User: An aspartate on a target helix meets two tyrosines and two arginines of this nanobody. The target is an LpdD-like chaperone-like domain-containing protein from Bacillota, possibly just one domain of it.

Target: MFRIGFVDTLPGKEPIYLTMNAESIRRVEACAGTGRHVVRAAATVTPDGVIVELLGGERPHVGAVALGMPRPSLEDPSRVSSNVAVVPVLGHKDDEVARPAAARAAQELNRIVVVVAGLHVDRAGPDDIKLLVKNAGTALDRLIELVRQASGGSAC

Starting nanobody: QVQLQESGGGLVQAGGSLRLSCAASGSTSSIYRMGWYRQAPGKLRELVAAIYSDGVTIYADSVKGRFTISRDNAKNTVYLQMNSLKAEDTAVYYCNARSSEGGSYFFYWGQGTQVTVSS

Modelled complex:
Amino acid sequence: MFRIGFVDTLPGKEPIYLTMNAESIRRVEACAGTGRHVVRAAATVTPDGVIVELLGGERPHVGAVALGMPRPSLEDPSRVSSNVAVVPVLGHKDDEVARPAAARAAQELNRIVVVVAGLHVDRAGPDDIKLLVKNAGTALDRLIELVRQASGGSAC
Amino acid sequence: QVQLQESGGGLVQAGGSLRLSCAASGSTSSIYRMGWYRQAPGKLRELVAAIYSDGVTIYADSVKGRFTISRDNAKNTVYLQMNSLKAEDTAVYYCNARSSEGGSYFFYWGQGTQVTVSS
Repeated sequence: MFRIGFVDTLPGKEPIYLTMNAESIRRVEACAGTGRHVVRAAATVTPDGVIVELLGGERPHVGAVALGMPRPSLEDPSRVSSNVAVVPVLGHKDDEVARPAAARAAQELNRIVVVVAGLHVDRAGPDDIKLLVKNAGTALDRLIELVRQASGGSAC
Repeated sequence: QVQLQESGGGLVQAGGSLRLSCAASGSTSSIYRMGWYRQAPGKLRELVAAIYSDGVTIYADSVKGRFTISRDNAKNTVYLQMNSLKAEDTAVYYCNARSSEGGSYFFYWGQGTQVTVSS
């Protein structure tokens, strides 16, 4: 029923369109969490697409790249869905973060989105992973709101 | 997963107040944001207010200064205190929760509660 990566339980929501100053490139960023669990989401916003970095923990790195491509939903063409292509870096599981982030951002912004993800905490237990994923959700959520705005900014 | 139950809607005179509640149950530990949206007939659903798990709040411009969102973390419940209500605040109010778990994002919605402001 729902796609892995982004699930909205109220289908039929209208597409969200990006509002931009004409032809400008701008930078926005947002953060969530503290200490060794901080996640930073940063975007370079262009007229045609958005480049996103989703980095954090003790050793931010390049762990995966995901390309999100918006398309009309097959179930309801008035809604936006997405296709995602993912390239993981050997030895990293950041594709499990990059893919859903790209899917969500492409759908919410109705734009092509590239996400580079790299989140790491040394000797991570299950609680560390849950907190990093939660903080990534918060940071991405805030970043998307900043992208929708017409000006640059920071929520760090 | 997550179920949301709204309460507190009803009929109120313009200038009056209401307090909405939304209790979350199920897998609530990964919720990073809860909030309220509203939808009047023939209009798109719009954000009213939201609160992140770290306490940061956001508000629509149309309700700033009149509405206050708050959270009781122990009860996984958010509240919307609505003061100085106007006829244009009449809508169905929906609770929303956003979670990030297992490499996925989930947006959950309640069934809605009607708020009607009479002049």

Where is that aspartate?

Model: It is the target's Asp141, between its Lys134, Arg104 and Arg142. Numbering is sequential, without an antibody scheme, and all mutations are in the nanobody. The structures here are models, so every effect on binding is a prediction.

User: What does Y32R/S100N do, in CDR1 and CDR3?

Model: It is predicted to diminish binding sharply, leaving no reliable pose. Tyr32 lies against the target's Lys134, Gly137, Thr138 and Asp141, while Ser100 hydrogen-bonds to the backbone of target Val133. Arginine may suit that flat patch poorly, but either mutation could be responsible.

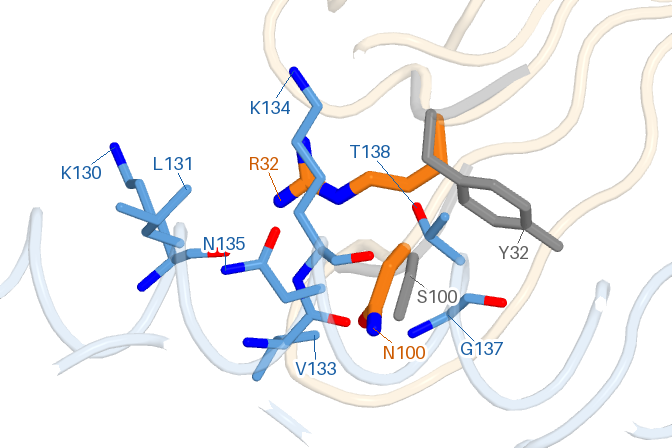
Y32R/S100N overlaid on the earlier pose near target Val133 and Lys134, with old side chains gray, new ones orange and target residues blue. In every panel, a dashed line is a polar contact in that particular model; a bond that most other predictions lack is treated as absent in the text.

User: And G103R, in CDR3?

Model: It comes out behind in the prediction. Gly103 only grazes the target, whereas arginine forms a salt bridge with target Glu96. However, the pose shifts and hydrogen bonds to the target's Lys134 and Asp141 disappear, probably outweighing the gains.

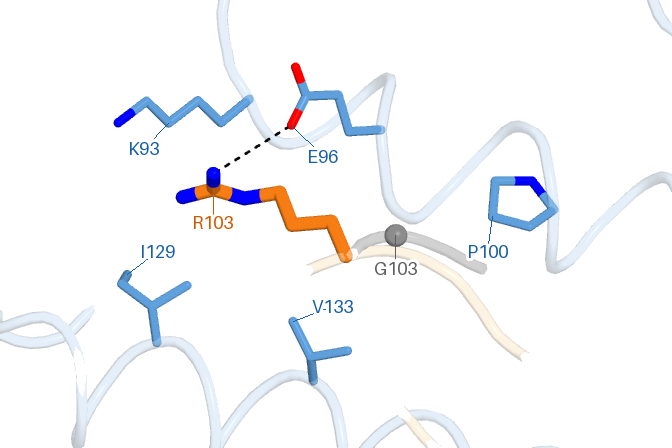
G103R beside target Glu96, Pro100 and Val133.

User: What about Y52L/Y105F?

Model: The pair is predicted to be strongly deleterious, with no dependable placement. Tyr52 in CDR2 hydrogen-bonds to target Asp141, which leucine's side chain cannot do. Tyr105 in CDR3 nestles against the target's Pro100, Arg104 and Leu140. Phenylalanine keeps that ring, but the effects cannot be separated.

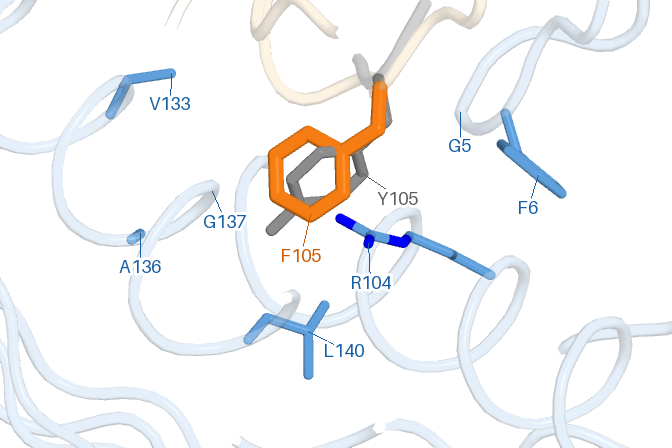
Y105F on the earlier pose, near target Arg104, Gly137 and Leu140.

User: How does D54Y/R98H fare?

Model: It falls far behind in the prediction, and docking becomes uncertain. Asp54 in CDR2 pairs with target Arg142, and Arg98 in CDR3 with target Asp141. Tyrosine and a mostly neutral histidine would presumably forfeit those salt bridges.

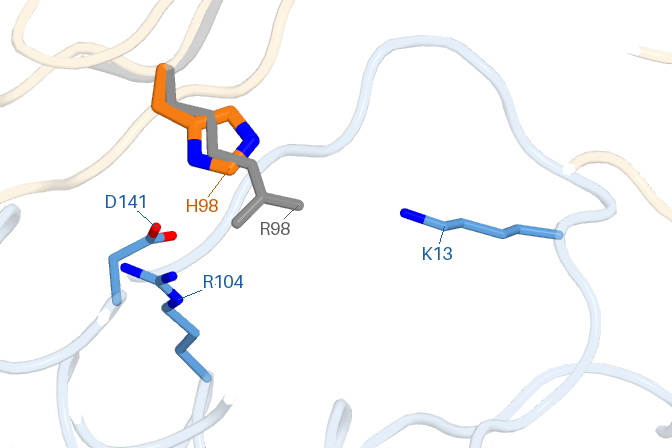
R98H on the earlier pose, near target Arg104 and Asp141.

User: What happens with S53W, in CDR2?

Model: It is predicted to boost binding and becomes the best design so far. Serine hardly reaches target Lys134, while tryptophan rests on the target's Leu131 and Lys134 and hydrogen-bonds to Thr138. The pose shifts, costing Tyr105 its backbone bonds to the target's Gly5 and Val7, but the added packing apparently compensates.

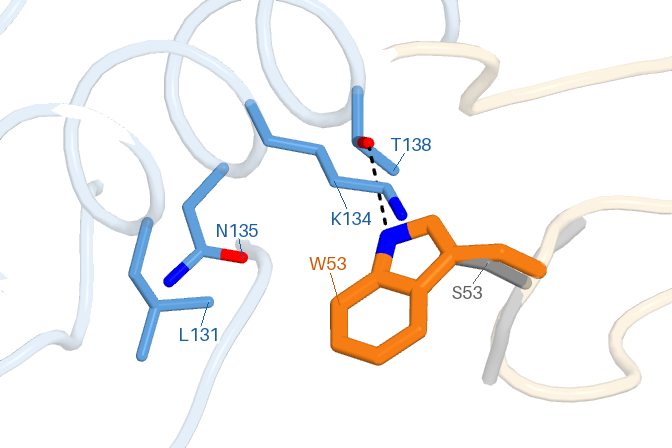
S53W with target Leu131, Lys134 and Thr138.

User: Keeping Trp53, what does S29P do in CDR1?

Model: It is predicted to diminish binding greatly, and no convincing pose emerges. The backbone of Ser29 hydrogen-bonds to target Lys134. Proline restricts backbone geometry and may bend the loop away from that contact.

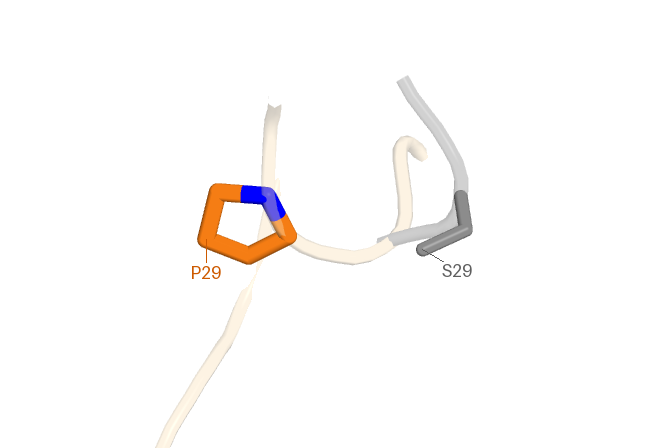
S29P on the earlier pose, with no target residue near enough to draw.

User: And I31F/G103A?

Model: This step comes out far behind in the prediction, without a trustworthy pose. Ile31 also bonds to target Lys134 through its backbone. A bulkier ring might disturb CDR1, or alanine might restrict the CDR3 turn.

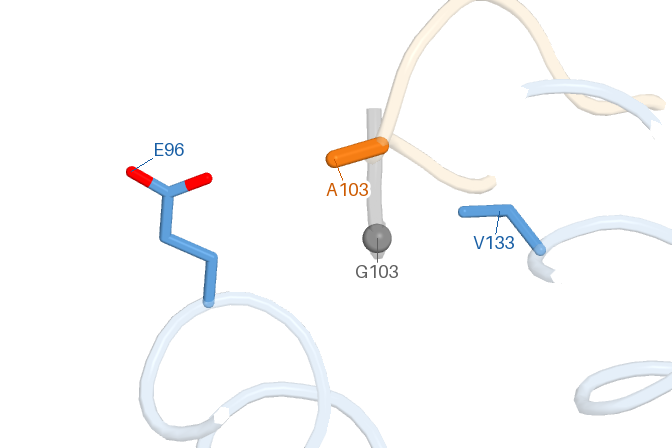
G103A near target Glu96 and Val133.

User: What about Y32N/Y52N?

Model: The prediction is strongly deleterious, with the complex poorly defined. Both tyrosines cover the target's Thr138 and Asp141. Asparagine can still hydrogen-bond, but probably cannot replace their broad rings.

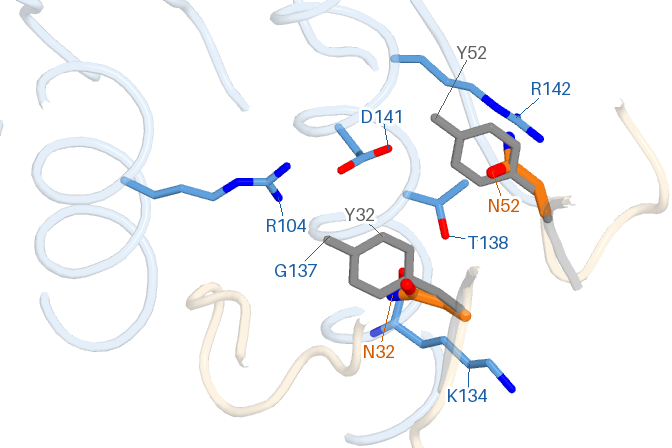
Y32N/Y52N on the earlier pose, around target Thr138, Asp141 and Arg142.

User: How does Y32F/R98K compare?

Model: It comes out ahead in the prediction, and both mutations are carried forward. Phe32 keeps the ring's packing while giving up hydrogen bonds to the target's Arg104 and Asp141, so the hydroxyl seems dispensable. Lys98 pairs with target Glu108 as well as Asp141. The nanobody's Arg33 and Ile58 also reach target Glu145. Neither mutation can be credited alone.

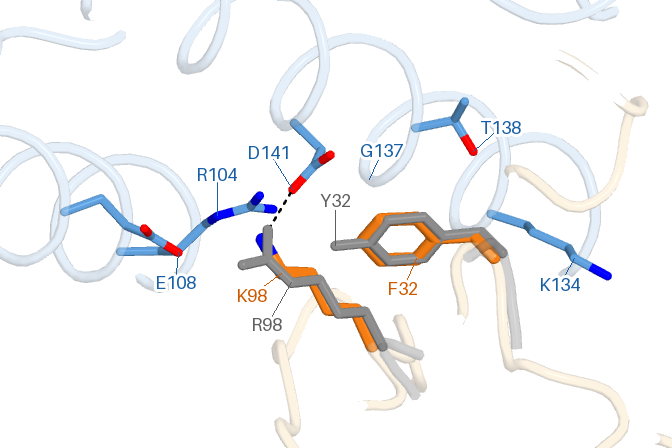
Y32F/R98K with target Arg104, Glu108, Thr138 and Asp141.

User: From there, what does K98G do?

Model: It is predicted to diminish binding severely. Glycine loses the salt bridges to the target's Glu108 and Asp141, and the pose shifts, breaking contacts made by the nanobody's Ile31, Trp53 and Ser100. A long, positive side chain seems to help position the loops.

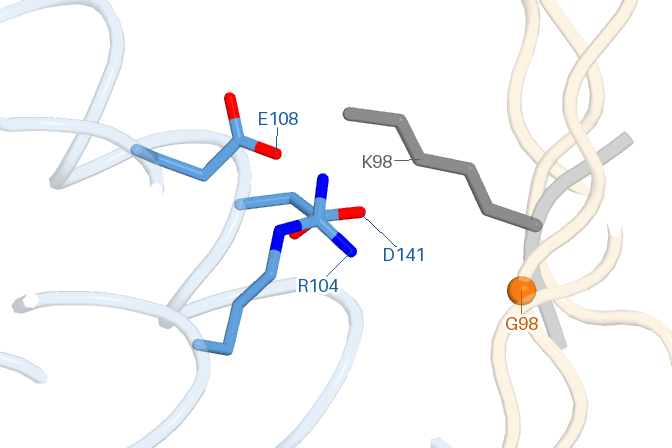
K98G near target Arg104, Glu108 and Asp141.

User: And W53T/S100G?

Model: The prediction puts it far behind. Threonine only brushes target Lys134, losing tryptophan's contacts with the target's Leu131 and Thr138, and glycine drops the hydrogen bond to target Val133. Both losses probably contribute.

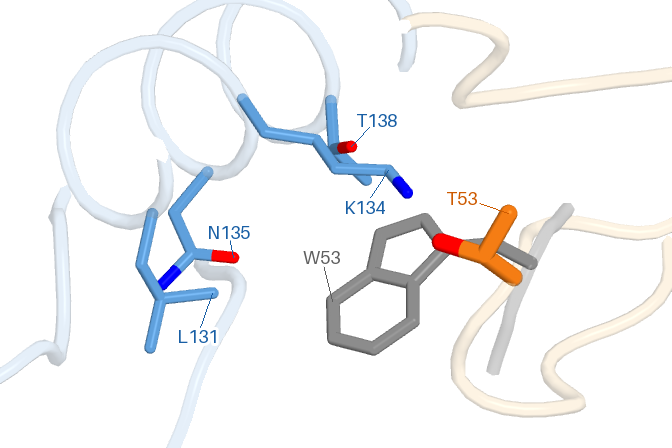
W53T beside target Leu131, Lys134 and Thr138.

User: What about R33M, in CDR1?

Model: It is predicted to be highly deleterious. Arg33 forms salt bridges with the target's Asp141 and Glu145, whereas methionine scarcely meets Asp141. Nearby packing by the nanobody's Trp53 and Ile58 also recedes. Since methionine is long but neutral, charge is probably what counts.

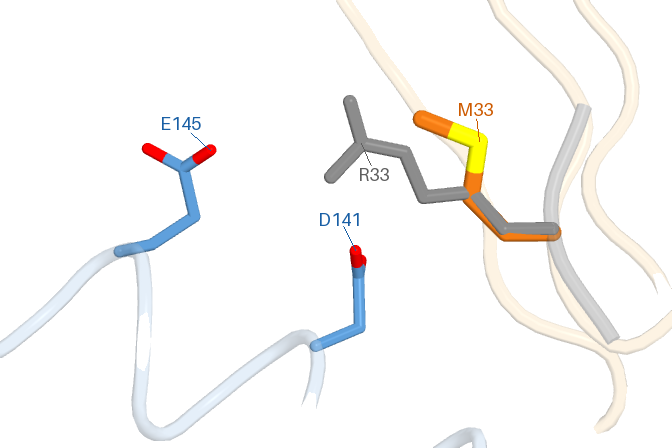
R33M with target Asp141 and Glu145.

User: How does F32R/F107Y fare?

Model: It is predicted to diminish binding heavily, with no settled pose. Phe107 in CDR3 leans on the target's Arg104 and Glu108, and tyrosine adds only a hydroxyl. Suspicion falls more on replacing the ring over target Gly137 with arginine, though that mutation is never isolated.

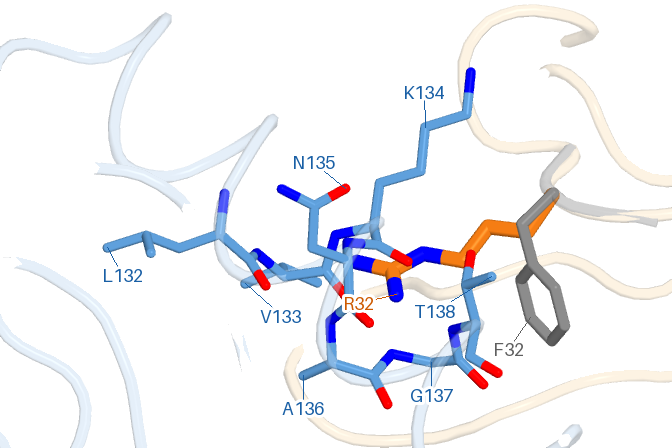
F32R on the earlier pose, near target Lys134, Gly137 and Thr138.

User: And S29T/G103D?

Model: It comes out behind in the prediction. Thr29 preserves the backbone bond to target Lys134. Asp103 makes little contact, and Tyr105 slips off target Ala101. Repulsion from target Glu96 is conceivable, but arginine at this position also falls behind, so losing glycine's flexibility may matter more.

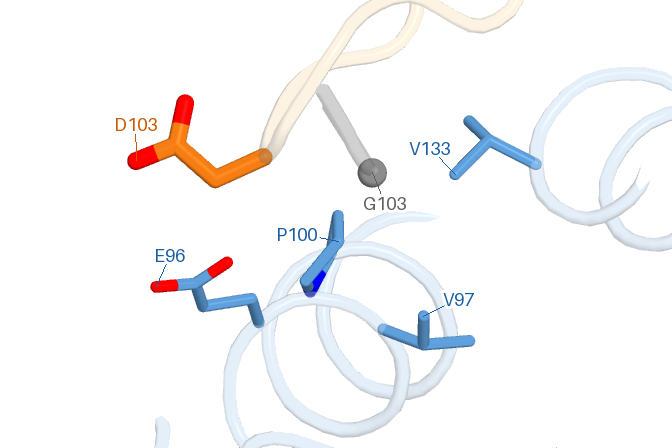
G103D near target Glu96, Pro100 and Val133.

User: What does F32W/S100R do?

Model: The pair is predicted to be very deleterious, and no credible pose remains. Phe32 sits over target Gly137 and Ser100 against target Val133. Both replacements are larger, and either might crowd the helix.

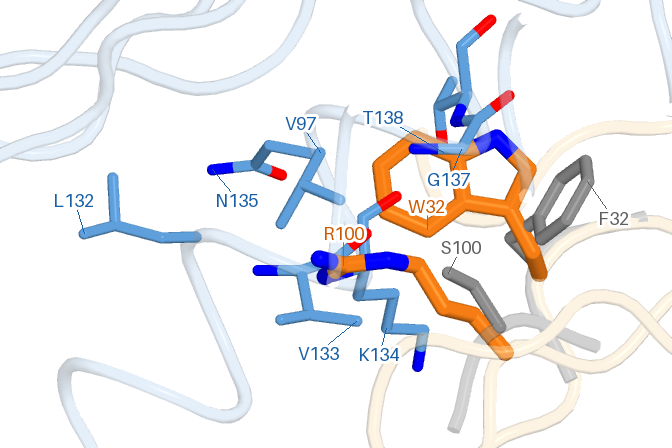
F32W/S100R on the earlier pose, near target Val133, Lys134 and Gly137.

User: What about F107D?

Model: It is predicted to be beneficial and is kept. Aspartate trades the ring's packing for a salt bridge with target Arg104. That pairing apparently outweighs sitting near the target's negative Glu108 and losing the bridge from Lys98 to target Asp141.

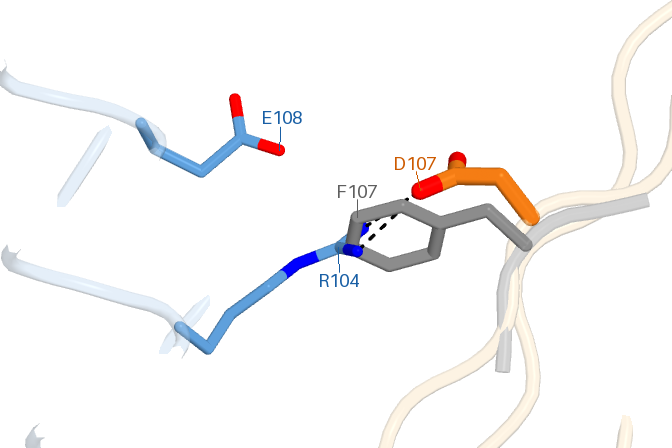
F107D with target Arg104 and Glu108.

User: Which design is best overall?

Model: The one carrying Y32F/S53W/R98K/F107D, which comes out far ahead of the start in the prediction, with a confidently modelled interface.

Final nanobody: QVQLQESGGGLVQAGGSLRLSCAASGSTSSIFRMGWYRQAPGKLRELVAAIYWDGVTIYADSVKGRFTISRDNAKNTVYLQMNSLKAEDTAVYYCNAKSSEGGSYFDYWGQGTQVTVSS

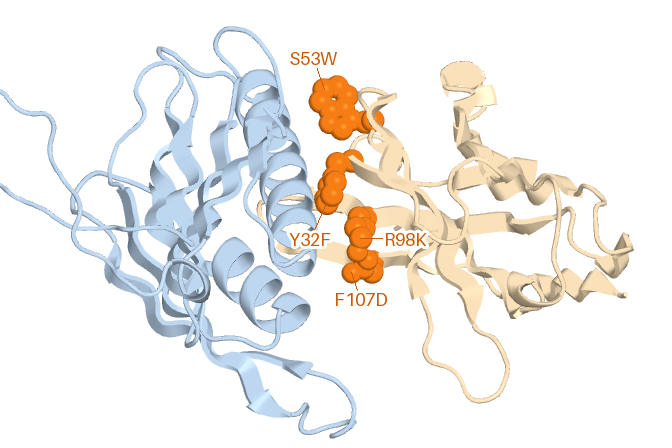
The final complex, with the target pale blue, the nanobody pale orange and mutated side chains as orange spheres.

User: So what does this target want from a binder?

Model: The predictions favor aromatic rings on its helices, surrounded by matched charges. The nanobody's Phe32 covers target Gly137 and Thr138, and its Trp53 reaches target Leu131 and Lys134. Tyr52 and Tyr105 also pack broadly, although neither is tested alone.

For charge, they favor Arg33 facing the target's Asp141 and Glu145, Asp107 facing its Arg104, and a long positive residue at nanobody position 98. Asp54 keeps its pairing with target Arg142.

They disfavor proline at nanobody position 29, a neutral residue at 33 and glycine at 98. With less certainty, because the evidence comes mostly from paired mutations, they also argue against replacing Ser100 or Gly103, or putting polar or oversized side chains in place of Phe32.